Student: This site poses a charge problem. Lysines and arginines crowd it, aromatic and greasy side chains sit among them, and a lone glutamate lies at one edge. What should an antibody place against that? The target is an ASCH domain-containing protein from Desulfovibrio, and I have its sequence and a starting Fv, heavy chain (HC) then light chain (LC), each numbered straight along the chain shown.
Target: MHEKPLFIPLRTRHFADFEAGTKTVEYRQHKRQWNLRNVRVGRRATLSLGYNGGKRLYGVVTSADVRHSSTLPEYDRAAVLECYGGDVELICIGIRLEGNGNGR
Starting antibody: VH: QVQLQESGAELVRPGASVKLSCKASGYTSTIYYVNWVKQRPGQGLEWIGNIFTYDGDTNYNQKFKDKATLTVDKSSNTAYIQLSSPTSEDSAVYYCTREDDSDEYWGQGTTLTVSA VL: DIQLTQSPALMSASPGEKVTMTCSASSSVYAVYWYQQKPRSSPKPWIYLTSKLDSGVPARFSGSGSGTSYSLTISSMEAEDAATYYCQQQDSTPWTFGGGTKLELK

Modelled complex:
Amino acid sequence: MHEKPLFIPLRTRHFADFEAGTKTVEYRQHKRQWNLRNVRVGRRATLSLGYNGGKRLYGVVTSADVRHSSTLPEYDRAAVLECYGGDVELICIGIRLEGNGNGR
Amino acid sequence: QVQLQESGAELVRPGASVKLSCKASGYTSTIYYVNWVKQRPGQGLEWIGNIFTYDGDTNYNQKFKDKATLTVDKSSNTAYIQLSSPTSEDSAVYYCTREDDSDEYWGQGTTLTVSA
Amino acid sequence: DIQLTQSPALMSASPGEKVTMTCSASSSVYAVYWYQQKPRSSPKPWIYLTSKLDSGVPARFSGSGSGTSYSLTISSMEAEDAATYYCQQQDSTPWTFGGGTKLELK
């Protein structure tokens, strides 16, 4: 059975930052499907603008590790605190985008 | 408050195709896959397969590949399982499940009885 | 397919007793997931990623294990803990469940 791409839905700002190349790491709470078994270096990734159908970017996972949000730079930590209401354990997902959708 | 509402209990004759539904409600912007799980009396839980609600992509347990067909209707946020040529071995409770980034949700289950 | 074997199939415990049940995998898995099911109810997520408690699960529950050997422990049995517990692997398709451990209040 083929391994399906990792599906990563993003808010508009974060999607745009990946598209522009100014964002290369996505953070998710270390829970459920967001674990190092599923998030593996070399796995294909599909970045989606929202959850309900939108523009997509295609890439590959280049790094994966678990960090506590208190160890992040202040800018990143502030975003986590806003999103989750406190510090949490995160999976940090490095992603390199592939061409205009021909990547596998 | 995501909720999964499954269709009501079904009593069917052998061979009469049946289609069960699972409607999601609440804030579902993080929906990823809908899974279907079978539980027969005196038997454990069996994963049937799943379907990605965005594009309809499916993964099947090979045991159920010729028995079950999974579909979704995005406009009504409803997933379906169709069981072909039911036999008494298909009598069971069928659960739909979903995961988002943090939580896992289970429907209440649909009891299917295939009359002997 | 990865087969999960739960032991014992049936057990009883008095209030206050320590309860341990096991889940053995036919090949190494990354983690197991535990579900609690009471009569006439759907299974409820209970422990994820082997050892992490789902929301609302009492602290007397714990999970441990690695490779092929996993366990769920209740440090002190409460009446409300009487249920059937299932383990599951999501390491390879088909995803599979154990046969369950029915825990009864004695």

Tutor: That Fv is our first template, and a mutant replaces it only if it is predicted to bind better. Bear in mind that the structures and the outcomes here all come from a computer model; no assay has measured any of them.

Student: In the template, HC Ser29 packs on target Tyr51, while HC Tyr32 packs on Phe7 and hydrogen-bonds to its backbone. Say we engineer HC S29E + HC Y32D into the binder. Gain, loss, or no real change in predicted binding?

Tutor: No real change, so the template stays. Glu29 only grazes Tyr51 and Asp32 holds no steady contact. However, LC Gln90 gains a backbone hydrogen bond to Arg37, which may offset what is lost.

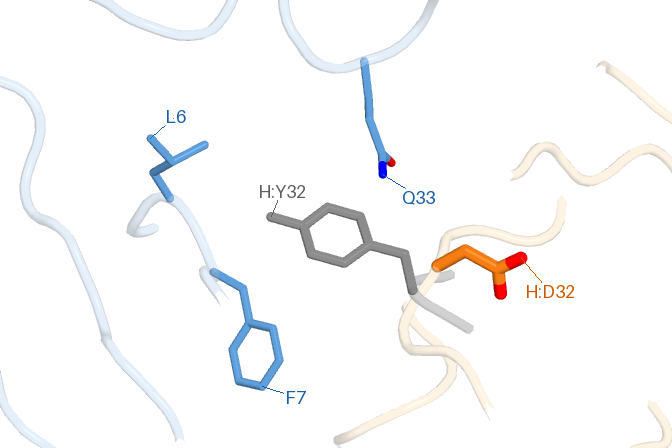
HC Y32D near target Leu6, Phe7 and Gln33, with the old side chain in gray, the new one in orange and the target in blue. Here and below, any dashes link polar atoms that lie close in one sampled model; some don't hold up in repeat predictions, and the text doesn't count them.

Student: Next, HC F52Y + HC D101E + LC K52N. HC Phe52 packs on Phe7. HC Asp101 forms a salt bridge with Arg28 and both packs on and hydrogen-bonds to Trp34. LC Lys52 pairs with Glu89. In which direction does this push predicted binding?

Tutor: Downward, and the template is kept. The model finds no reliable pose, so new contacts can't be read. One plausible factor is that Asn52 has no charge to offer Glu89, but three substitutions arrive together and none can be singled out.

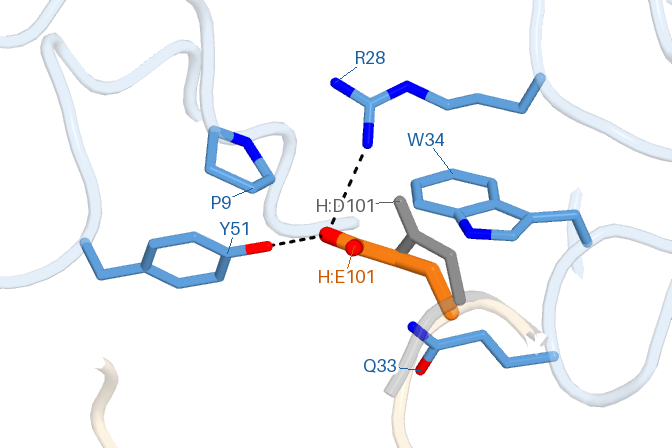
HC D101E with target residues Pro9, Arg28, Gln33, Trp34 and Tyr51.

Student: What does LC L49I + LC K52T do to the predicted strength of the complex? Leu49 packs on Asn35, and Lys52 makes that salt bridge with Glu89.

Tutor: It weakens it greatly, so we keep the template. Again the pose is unreliable. Threonine, like asparagine, can't replace lysine's positive charge, which probably contributes; the share due to L49I is unknown.

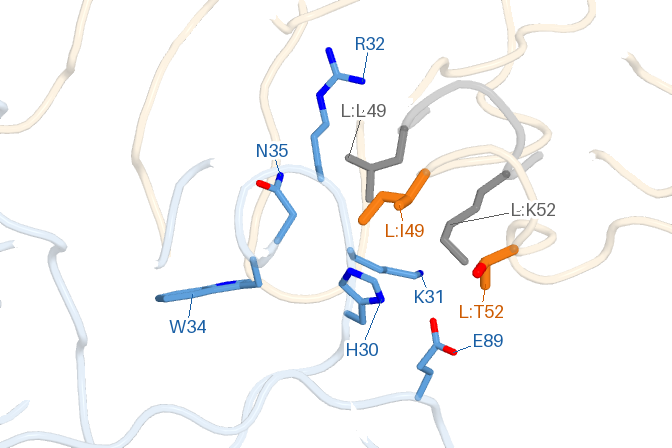
LC L49I and LC K52T beside target His30, Lys31, Arg32, Trp34, Asn35 and Glu89.

Student: Let's evaluate the effect of HC T30L + HC N59D on predicted affinity. Thr30 packs on Tyr51, and Asn59 just brushes Lys4.

Tutor: No discernible effect, and the template is unchanged. Leu30 touches Tyr51 only lightly, and Asp59 still just brushes Lys4, without a salt bridge. HC Glu99 picks up one with Arg32. My inference is that an added acid helps little unless it really engages a basic partner.

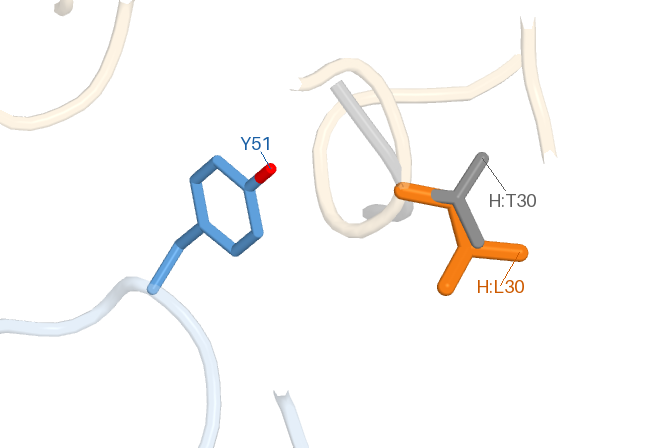
HC T30L and target Tyr51.

Student: Up, down, or flat: predicted binding after HC D101W + HC E104D? Asp101 has its Arg28 and Trp34 contacts, and Glu104 forms a salt bridge with Arg32.

Tutor: Down, so the template stands. No trustworthy pose emerges. Tryptophan is bulky and uncharged, so it can't keep the salt bridge to Arg28, a likely part of the loss. The shorter acid at 104 may matter too.

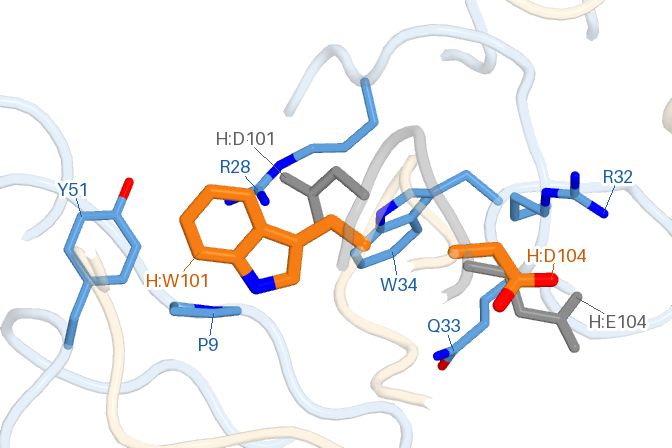
HC D101W and HC E104D around target Pro9, Arg28, Arg32, Gln33, Trp34 and Tyr51.

Student: I wonder if you could help me understand how HC T30F + LC Y48E affects predicted recognition of the target. Thr30 packs on Tyr51, and LC Tyr48 packs on Lys31 and Arg32.

Tutor: Recognition looks essentially the same, and the template carries on. Phe30 now packs on target Asn52. Glu48 still packs on Lys31 and Arg32, and adds salt bridges to both plus a hydrogen bond to Arg32's backbone. Meanwhile, HC Asp101 loses its hydrogen bond to Trp34, which perhaps cancels some of the benefit.

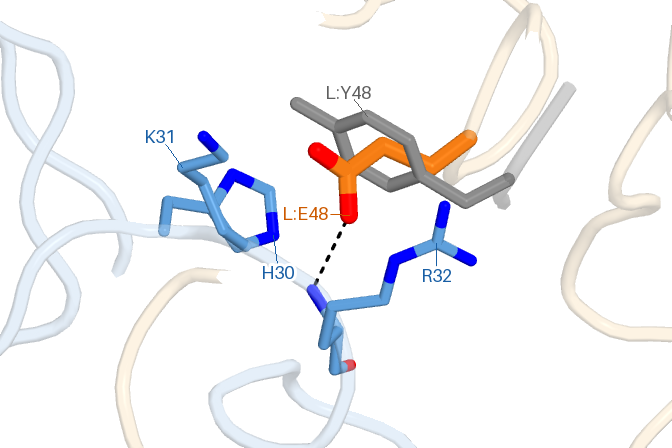
LC Y48E with target His30, Lys31 and Arg32.

Student: Say we engineer HC D57K + HC D103W + LC T93F. Asp57 packs on Lys4 and forms a salt bridge with it, Asp103 skims Arg32, and LC Thr93 has no steady contact. Is a gain, a loss, or no real change predicted?

Tutor: A loss, and a large one; the template remains. The mutant's pose can't be trusted. Lys57 would set positive against positive at Lys4, a reasonable suspect, though the other two substitutions aren't tested apart from it.

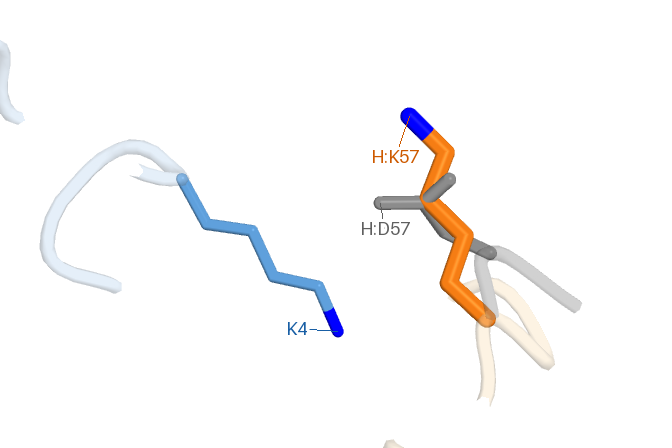
HC D57K facing target Lys4.

Student: In which direction does LC Y48K + LC L49K push predicted binding? Tyr48 packs on Lys31 and Arg32, and Leu49 on Asn35.

Tutor: Sharply downward, so neither lysine is kept. There's no dependable pose to inspect. Two more positive charges beside Lys31 and Arg32 probably bring repulsion, whereas glutamate at 48 was tolerated.

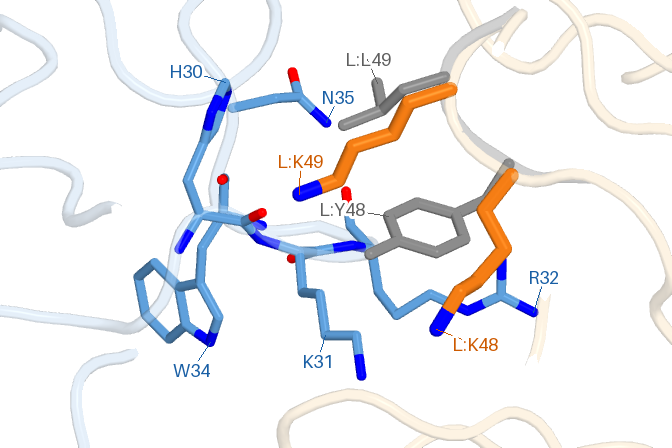
LC Y48K and LC L49K laid onto the earlier design's pose, near target His30, Lys31, Arg32, Trp34 and Asn35.

Student: What does HC Y32V + HC F52V do to the predicted strength of the complex? Both aromatics pack on Phe7, and Tyr32 also hydrogen-bonds to its backbone.

Tutor: Nothing notable, and the template holds. Val32 packs on Tyr51 instead, while Val52 has no steady contact. LC Tyr33 gains a hydrogen bond to Arg32's backbone and LC Lys52 packs on Glu89, but HC Asp57, LC Tyr48 and LC Leu49 lose packing on Lys4, Arg32 and Asn35 respectively. The contacts don't clearly explain why these changes balance.

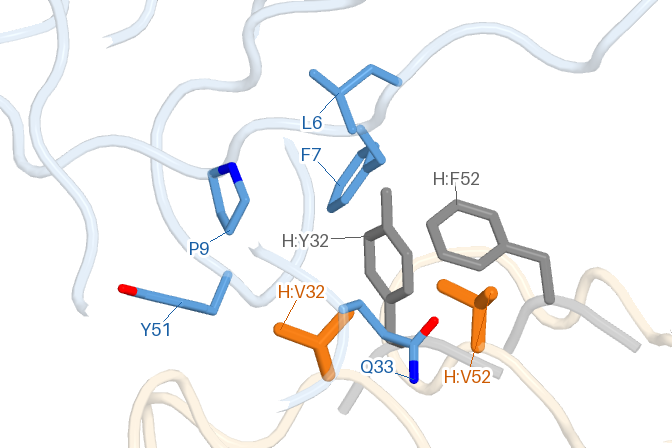
HC Y32V and HC F52V among target Leu6, Phe7, Pro9, Gln33 and Tyr51.

Student: Evaluate HC D55M + LC Y30K for me. Asp55 has no steady contact, and LC Tyr30 packs on Asn35, Leu36 and Arg37. What happens to predicted affinity?

Tutor: Affinity decreases by a wide margin, so the template stays put. The pose is too uncertain to read. Lys30 gives up an aromatic ring and adds positive charge near Arg37, a probable contributor, but D55M can't be cleared.

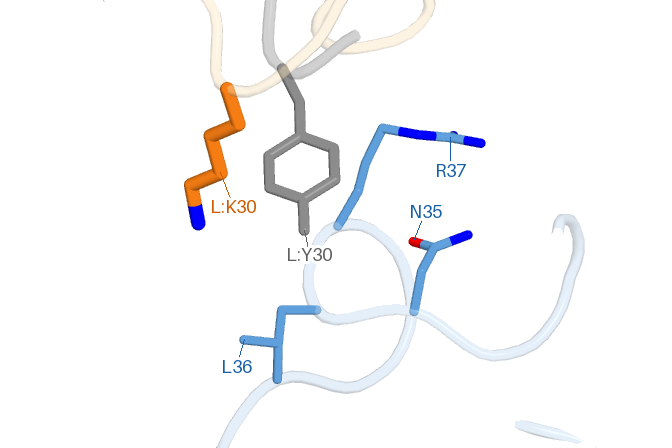
LC Y30K by target Asn35, Leu36 and Arg37.

Student: Up, down, or flat: predicted binding after HC I31T + HC D101Q + LC Y30F? Ile31 lightly touches Tyr51, Asp101 holds Arg28 and Trp34, and Tyr30 packs as before.

Tutor: Down, and far down; none of the three is carried forward. No convincing pose appears. Glutamine is polar but neutral, so it can't form Asp101's salt bridge, and phenylalanine lacks tyrosine's hydroxyl. Either could contribute, but the data don't separate them.

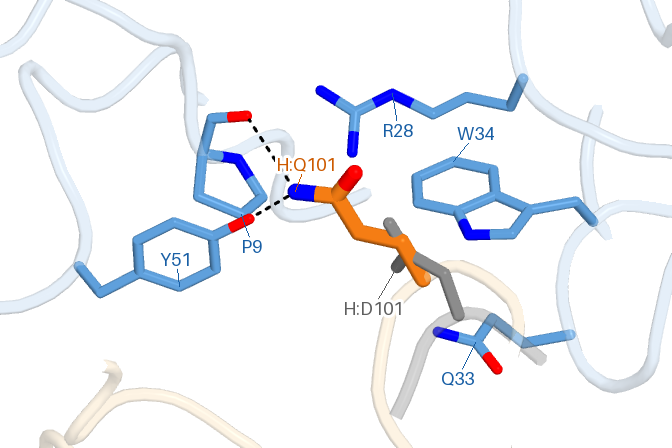
HC D101Q close to target Pro9, Arg28, Gln33, Trp34 and Tyr51.

Student: I'd like to understand how LC Q88E + LC Q90D affects predicted recognition. Neither glutamine has a steady contact with the target.

Tutor: Recognition improves, and this mutant becomes the new template. Glu88 and Asp90 both form salt bridges with Arg32, and Asp90 packs on it. HC Glu99 adds another salt bridge there, LC Tyr33 packs on Arg32, and LC Tyr35 hydrogen-bonds to it. LC Asp54 loses its salt bridge with Arg32, LC Tyr48 its packing there, and HC Asp57 its packing on Lys4. Negative charge gathered around an arginine is the likely reason, though the pair isn't split.

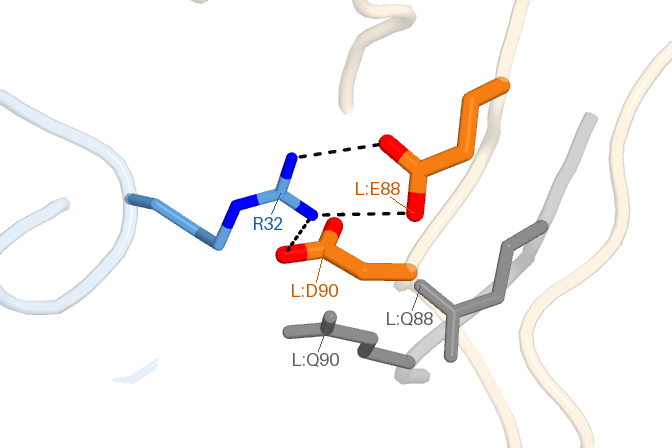
LC Q88E and LC Q90D around target Arg32.

Student: From that template, say we engineer LC Y30W + LC Y33R + LC K52L. Tyr30 packs on Asn35, Leu36 and Arg37 and hydrogen-bonds to Leu36's backbone, Tyr33 packs on Arg32, and Lys52 pairs with Glu89. Predicted gain, loss, or no real change?

Tutor: Loss, a large one, so the Q88E + Q90D template stays. The model offers no firm pose. Arg33 would bring positive charge up to Arg32, and Leu52 can't pair with Glu89; both plausibly hurt, in unknown proportion.

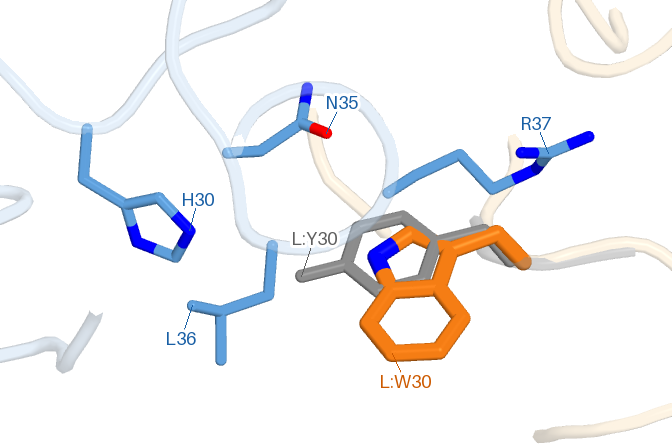
LC Y30W laid onto the earlier design's pose, near target His30, Asn35, Leu36 and Arg37.

Student: In which direction does HC S29F + HC T30G + HC T53R push predicted binding? Ser29 packs on Tyr51, Thr30 only grazes it, and Thr53 has no steady contact.

Tutor: Upward, and all three substitutions join the template. Phe29 packs on Arg11 and Tyr51, Gly30 makes a backbone hydrogen bond to Tyr51, and Arg53 hydrogen-bonds to target Asn52. HC Phe52 also packs on Lys4, while HC Ile31 loses its packing on Tyr51. The larger aromatic surface at 29 probably helps, but the credit is shared.

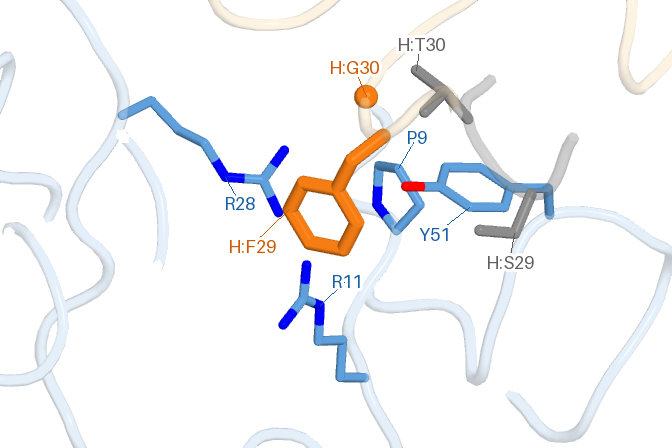
HC S29F and HC T30G, with the old binder laid onto the new pose, by target Pro9, Arg11, Arg28 and Tyr51.

Student: What does HC Y54H + LC P94S do to the predicted strength of the complex? HC Tyr54 packs on Phe7 and Tyr51, and LC Pro94 has no steady contact.

Tutor: It strengthens it, and both substitutions are kept. His54 still packs on Phe7 and gains a hydrogen bond to Arg56; Ser94 remains without steady contact. HC Phe29 now reaches Pro9 and Leu10. The backbone hydrogen bond to Tyr51 passes from HC Gly30 to HC Ile31, and LC Asp90 loses its own to Arg37. Histidine's polar ring may suit this mixed spot, though P94S isn't tested alone.

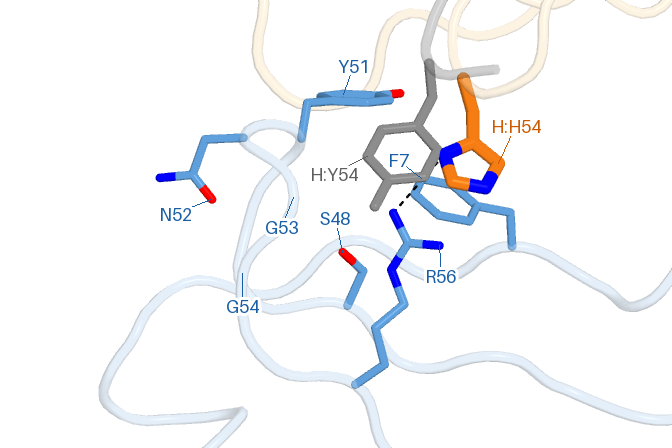
HC Y54H with target Phe7, Ser48, Tyr51, Asn52, Gly53, Gly54 and Arg56.

Student: So where do we finish?

Tutor: With that last mutant, the best design overall and predicted to bind far better than the start. It carries HC S29F, T30G, T53R and Y54H, and LC Q88E, Q90D and P94S.
Final antibody: VH: QVQLQESGAELVRPGASVKLSCKASGYTFGIYYVNWVKQRPGQGLEWIGNIFRHDGDTNYNQKFKDKATLTVDKSSNTAYIQLSSPTSEDSAVYYCTREDDSDEYWGQGTTLTVSA VL: DIQLTQSPALMSASPGEKVTMTCSASSSVYAVYWYQQKPRSSPKPWIYLTSKLDSGVPARFSGSGSGTSYSLTISSMEAEDAATYYCEQDDSTSWTFGGGTKLELK

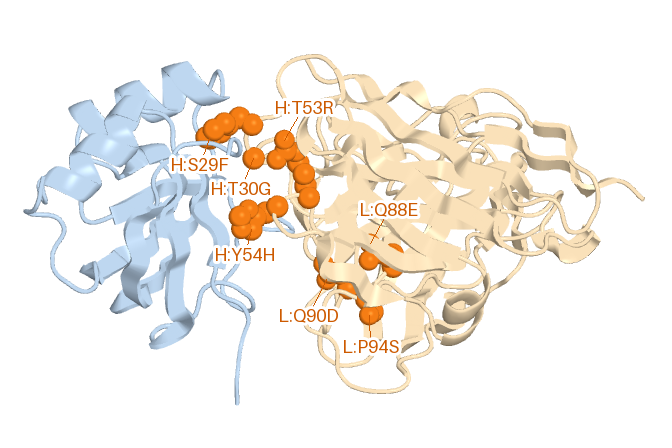
The whole final complex, with the target in pale blue, the binder in pale orange and the side chains that differ from the start as orange spheres.

Student: What does this target want from a binder, then?

Tutor: The predictions favor acids that truly engage its basic residues: LC Glu88 and Asp90 at Arg32, with Asp90 also reaching Arg37, HC Asp57 at Lys4, and HC Asp101 at Arg28. At HC 101, glutamate, tryptophan and glutamine all sit in weaker mutants, so charge alone may not suffice there. The lone acid, Glu89, favors a lysine at LC 52; asparagine, threonine and leucine all appear in losing combinations. LC 30 favors tyrosine, since lysine, phenylalanine and tryptophan each come with large losses.

On the heavy chain, an aromatic at 29 beside a small glycine at 30, and a histidine at 54, look favorable as parts of winning sets. HC 32 seems more forgiving, as aspartate and valine there leave binding flat. What to avoid is extra positive charge against the basic patch, as at LC 48 and 49 together. Most of these substitutions were made in company, so treat each lesson as a lead to test singly.